Student: The target is acyl carrier protein from Lactobacillaceae: MADKNAIFDKVKEIVVDQSDVKAEDIKMDTNFKEELDLDSLDLFEIIDALEDEYDIEIDSDNDIATVQQLVDYVAGKVEE

The starting minibinder is: SPVELNGAERRVLENALRRVRALARSGNPDKSPAMRAVLKPYFRSMRKLGEAVKGPRAKRRFKRAMREATRRLKRAMREEGLI

Predicted starting complex, target first:
Amino acid sequence: MADKNAIFDKVKEIVVDQSDVKAEDIKMDTNFKEELDLDSLDLFEIIDALEDEYDIEIDSDNDIATVQQLVDYVAGKVEE
Amino acid sequence: SPVELNGAERRVLENALRRVRALARSGNPDKSPAMRAVLKPYFRSMRKLGEAVKGPRAKRRFKRAMREATRRLKRAMREEGLI
């Protein structure tokens, strides 16, 4: 079973490394675009980093808006 | 003064810009595949460069350089209608 807490920590690390967003501002229910002022290309970069980290492919037509949705999607892909 | 890209960083950006120009010359770029063809190798190459950076001062310089390079790449892609 994929460790969603570990995935969440990795998402936070990636977001903090590529932007001025602080880890304390990132929660599971946080919306990437609406709350962190990230655009579609920023989200593309975050997703690409996770694909690289976990050796998975995330569908470009995904409907990911929140941190929880990304964590759940990655966990599901890792378990396939 | 603006942050200068070092040789490796400049090469990564130049490779990405070359891909942008090649896609623009094809005449009918599809935005989704064009974004993957340009952005995936760009971001992956930049991450590898960042992994080699040691020390907080050098890491801050690299972050500024990557932000500048990414800004130039985004501008070029937007100008060609790829985003």

Tutor: All structures and effects on binding here are computed rather than measured, so they may be mistaken.

Student: Binder R47 forms salt bridges with target D48 and D52 and rests against A49. What does R47I do?

Tutor: It brings a large predicted loss, with no reliable placement on the target. Isoleucine is short and uncharged, so it probably leaves both carboxylates without a partner.

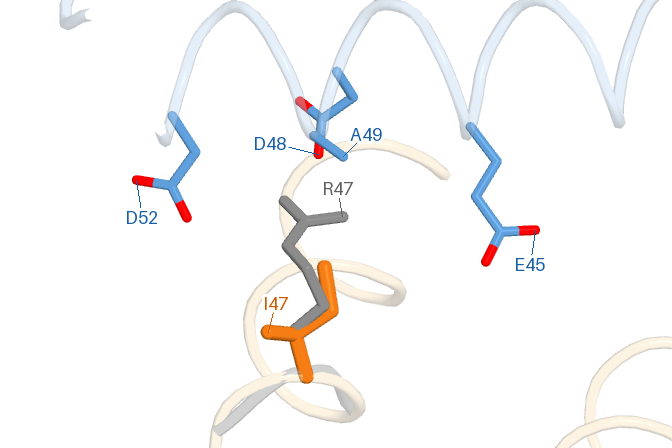
R47I beside target D48, A49 and D52, with the old side chain gray, the new one orange and target residues blue. Only one of the repeated predictions is pictured each time, with dashes for its possible hydrogen bonds; some don't hold up in repeat predictions, and the text doesn't count them.

Student: What about D30F, at a binder loop position with no stable target contact?

Tutor: The prediction is essentially unchanged, so the baseline stays. F30 lies against target S40, L41 and F44, while binder K31 reaches target S60 and binder F43 reaches target L41. These added contacts bring no clear benefit.

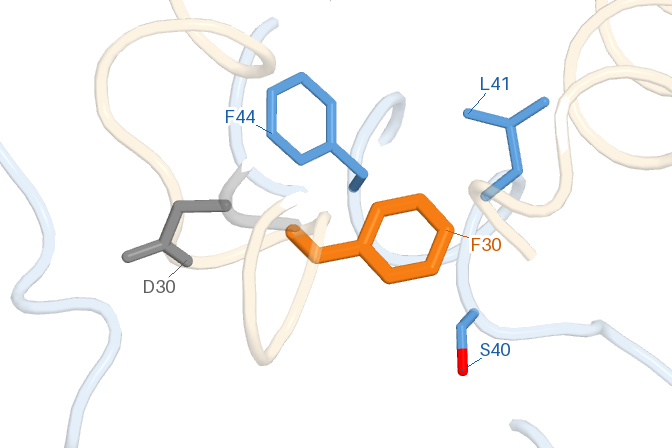
D30F with target S40, L41 and F44.

Student: Binder M66 only grazes target E45. How does M66H fare?

Tutor: It gives a predicted gain and becomes the baseline. H66 hydrogen-bonds to target E45, which may suit that carboxylate better than a glancing nonpolar contact.

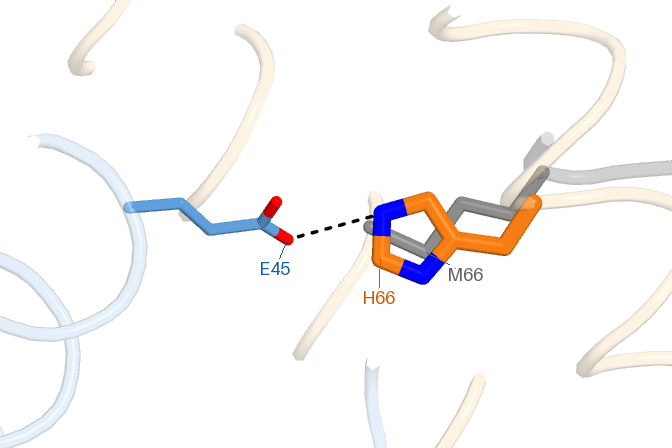
M66H next to target E45.

Student: L39F/F43W/R47I changes L39, which touches target L41 and F44; F43, which touches target F44 and E45; and the salt-bridging R47. What follows?

Tutor: A large predicted loss, without a dependable bound structure. R47I does comparable damage alone, so this variant says little about the two larger rings.

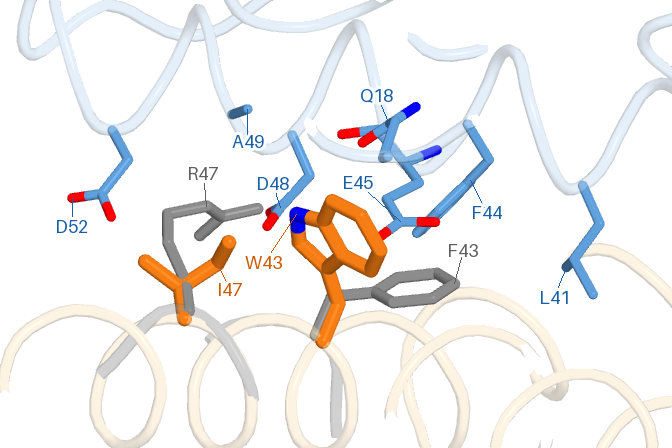
F43W and R47I near target F44, E45, D48 and D52.

Student: Binder K40 leans on target F44 and pairs with D48 and E51. Does K40R matter?

Tutor: Hardly, by the prediction, and it is not kept. R40 holds the bridge to target D48 but loses the other contacts. Retaining the positive charge may be enough.

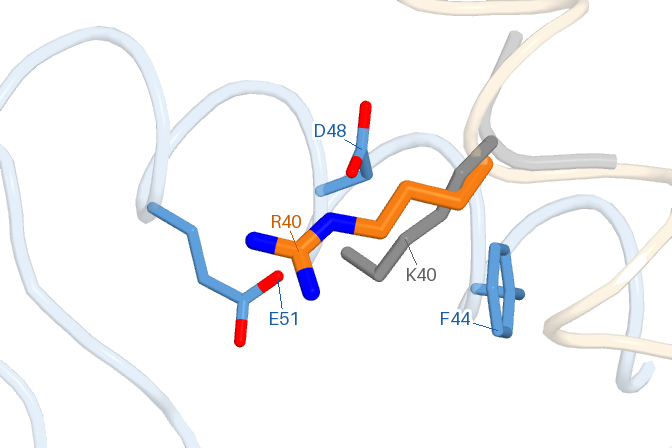
K40R with target F44, D48 and E51.

Student: And F43R, replacing the ring that sits against target F44 and E45?

Tutor: The predicted loss is large, and no convincing complex emerges. Even on this acidic target, position 43 seems to need nonpolar packing more than another positive charge.

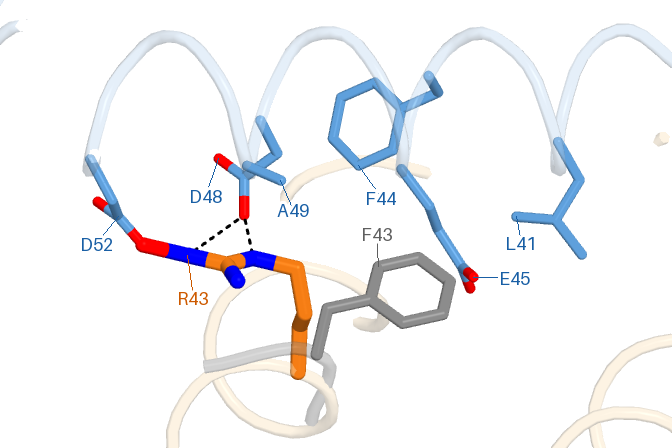
F43R among target L41, F44, E45 and D48.

Student: L39W/R47Y/K63Q alters the leucine on target L41 and F44, the arginine on target D48 and D52, and K63, which touches target D17 and hydrogen-bonds to the V16 and S19 backbone. What happens?

Tutor: This variant shows a large predicted loss, and its placement is uncertain. Removing the charge at 47 is a plausible cause, but the substitutions cannot be separated.

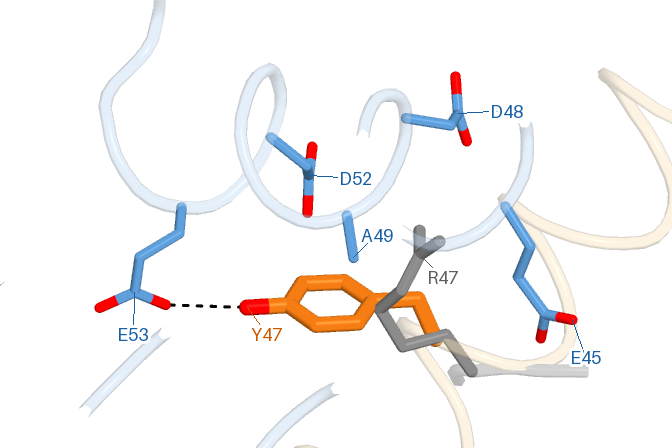
R47Y near target D48, A49 and D52.

Student: Binder R44 lies along target D48 and D52, with a salt bridge to D48. What comes of R44M?

Tutor: A predicted loss, though milder than with R47I. M44 makes no lasting contact, while binder R47 adds packing against target D52. The bridge from position 44 appears to play a supporting role.

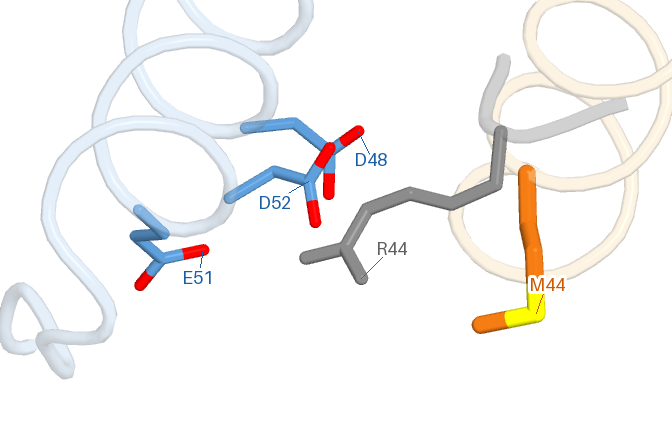
R44M beside target D48, E51 and D52.

Student: How about L39N/F43V/R47K, changing two side chains on target F44 and the one bridging D48 and D52?

Tutor: That is a large predicted loss, with no trustworthy binding arrangement. Lysine preserves the charge, but asparagine is polar and valine is small, so reduced hydrophobic packing may be responsible. Arginine's shape could matter too.

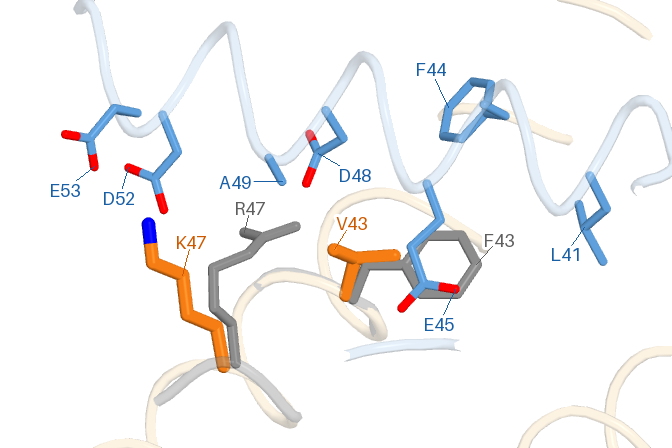
R47K and F43V with target F44, E45, D48 and D52.

Student: L17, in the binder's first helix, has no consistent target contact. What does L17I do?

Tutor: It yields a predicted gain and joins M66H in the baseline. I17 does not engage the target either, although binder F43 now also touches target L41. A shift in helix packing is possible, but the contacts offer no firm explanation.

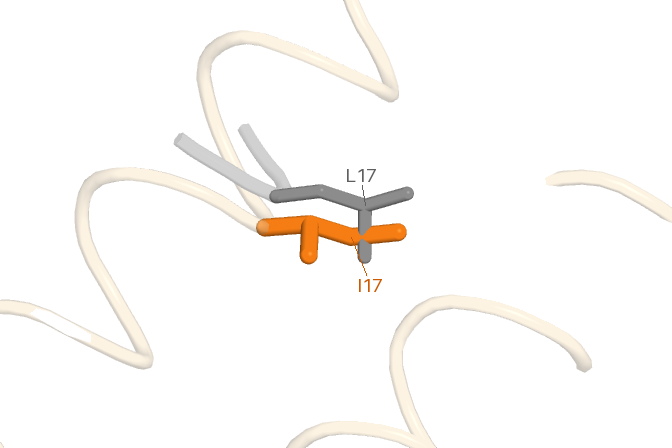
L17I, with no target residue close enough to draw.

Student: Binder K63 hydrogen-bonds to the backbone of target V16 and S19. Binder K74 bridges target D39 and D42 and touches L41. What about K63R/K74R?

Tutor: The prediction stays about level, and neither is kept. R63 trades the backbone bonds for a salt bridge to target D17, R74 keeps the lysine's partners, and binder R67 gains a bond to the target's S19 backbone. Either positive side chain seems acceptable.

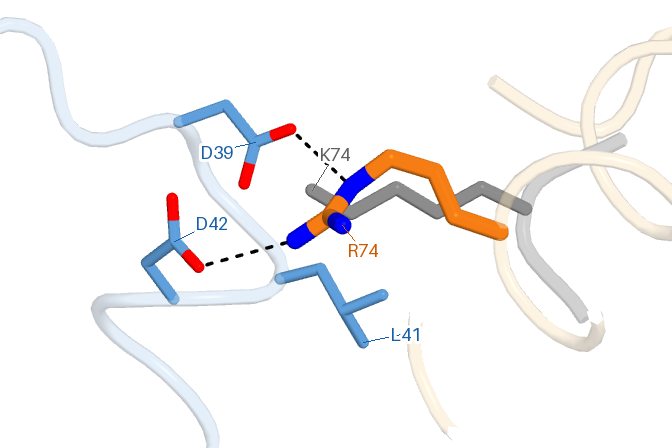
K74R beside target D39, L41 and D42.

Student: K40E/R44N replaces the lysine on target F44, D48 and E51 and the arginine on target D48 and D52. How does it compare?

Tutor: It suffers a large predicted loss and has no well-defined position on the target. Two positive charges disappear, and E40 probably repels the acids that the lysine attracts.

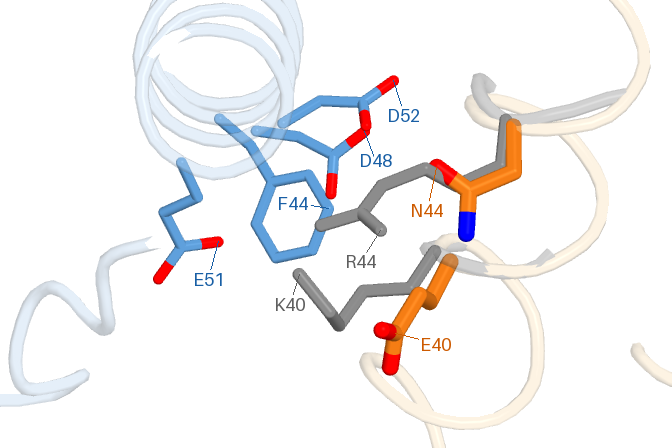
K40E and R44N near target F44, D48, E51 and D52.

Student: In D30F/P41L/H66M, binder D30 and P41 have no regular target partners, and H66 hydrogen-bonds to target E45. What is the result?

Tutor: A predicted gain, and all three enter the baseline. F30 covers target S40, L41 and F44, the binder's own L41 makes no stable contact, and the restored M66 just brushes target E45. Replacing proline may steady the second helix. D30F alone is neutral on the starting design, so no single substitution can take the credit.

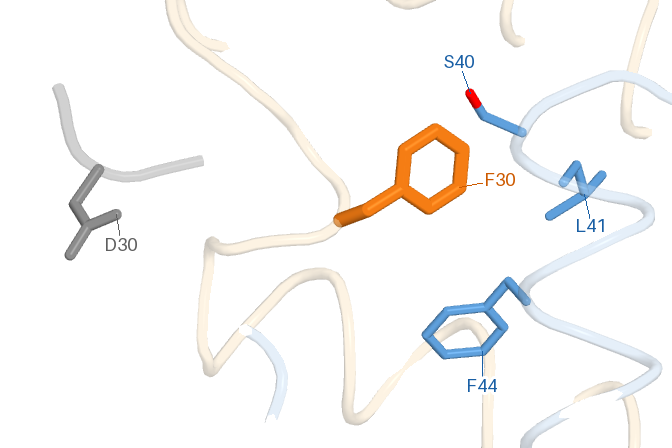
D30F against target S40, L41 and F44.

Student: K40R/I83L changes the lysine on target F44, D48 and E51, plus the binder's terminal residue, which has no steady partner. How does that go?

Tutor: The pair gives a predicted gain and is carried forward. R40 bridges target D48 and E51, while binder L83 and L73 both meet target L41. The extra hydrophobic cover may help, given that K40R alone is neutral earlier, but I83L is never isolated.

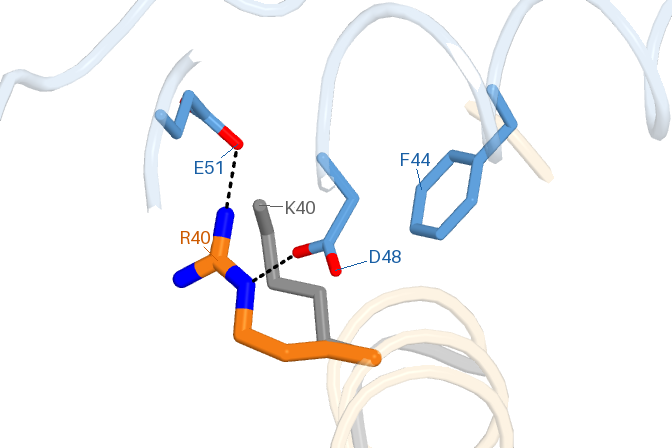
K40R alongside target F44, D48 and E51.

Student: F30I/R40Y replaces the ring on target S40, L41 and F44 and the arginine paired with D48 and E51. What is the effect?

Tutor: A large loss is predicted. I30 reaches only target S40, and Y40 merely skims target F44 and D48. Binder K31 loses its bridge to target D61, and binder R44 its packing on target D48, while binder R47 shifts its packing from target A49 to D52. Lost charge and reduced cover probably both contribute.

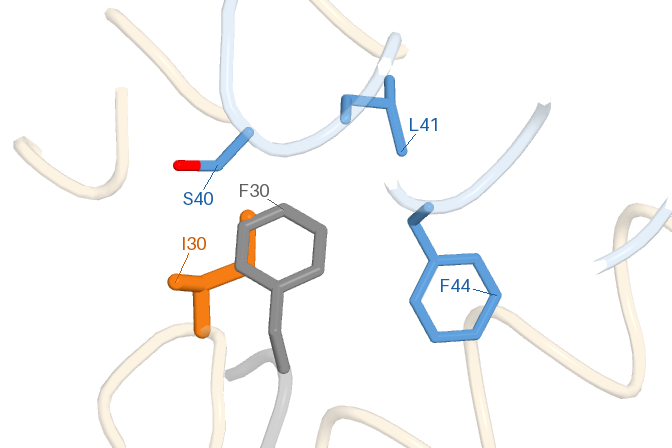
F30I with target S40, L41 and F44.

Student: And F30M/L39F/K63E? It changes that same ring, the leucine on target L41 and F44, and K63, now paired with target D17.

Tutor: It comes out as a predicted loss. M30 keeps target S40 and L41 but misses F44, F39 retains the leucine's partners, and E63 puts a negative charge near target D17. Binder K31 and L83 also lose their contacts. Repulsion and thinner packing are both plausible reasons.

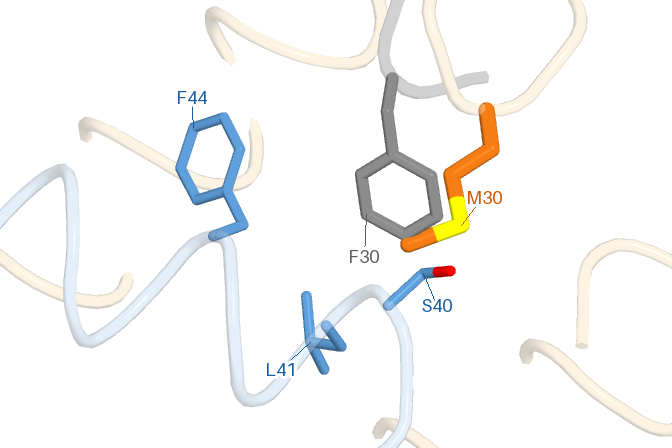
F30M near target S40, L41 and F44.

Student: Binder K74 bridges target D39 and D42 and lies against D39 and L41. What does K74R do alone?

Tutor: There is no appreciable predicted change, so lysine stays. R74 keeps both bridges and touches target L41, although binder K31, L73 and L83 lose their contacts. The preserved charge pairing seems to matter more than those contacts.

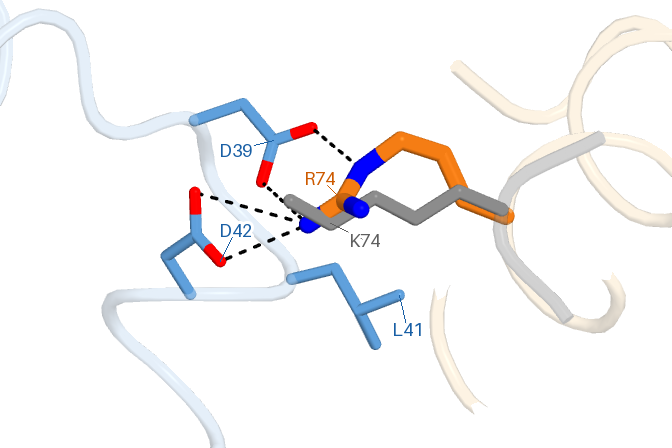
K74R with target D39, L41 and D42.

Student: L39K/R67E changes the leucine on target L41 and F44, and R67, which bridges target D20 and hydrogen-bonds to the S19 backbone. How does it fare?

Tutor: The outcome is a large predicted loss, with no credible docked structure. K39 probably puts charge on a hydrophobic patch, and E67 would face another acid. Either could be responsible.

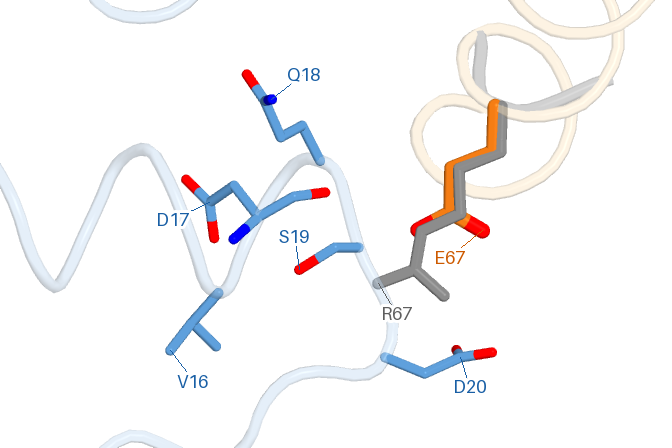
R67E near target D17, S19 and D20.

Student: Which design is best overall?

Tutor: The one carrying L17I/D30F/K40R/P41L/I83L, a large predicted gain over the start with a confidently modelled interface: SPVELNGAERRVLENAIRRVRALARSGNPFKSPAMRAVLRLYFRSMRKLGEAVKGPRAKRRFKRAMREATRRLKRAMREEGLL

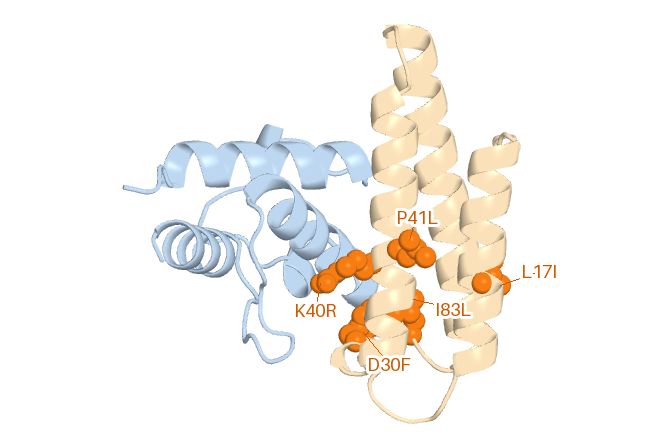
The final complex, with the target pale blue, the binder pale orange and side chains that differ from the start as orange spheres.

Student: What does this target want from a binder?

Tutor: The predictions favor hydrophobic cover over target L41 and F44, surrounded by positive charge. Binder F30, L39 and F43 span both residues, and L73, M77 and L83 add cover on target L41. Binder R40, R44 and R47 serve the target's acidic stretch of D48, E51 and D52. On the third helix, binder K63, R67 and K74 meet target D17, D20 and the D39 and D42 pair, respectively. Lysine and arginine both appear acceptable at 40, 63 and 74.

They disfavor putting arginine in place of binder F43, or trading R44 or R47 for a nonpolar side chain. Variants with acids at 40, 63 or 67, or polar residues at 39, also show predicted losses, though always alongside other substitutions. The favored binder keeps the hydrophobic patch covered and gives the surrounding acids positive partners.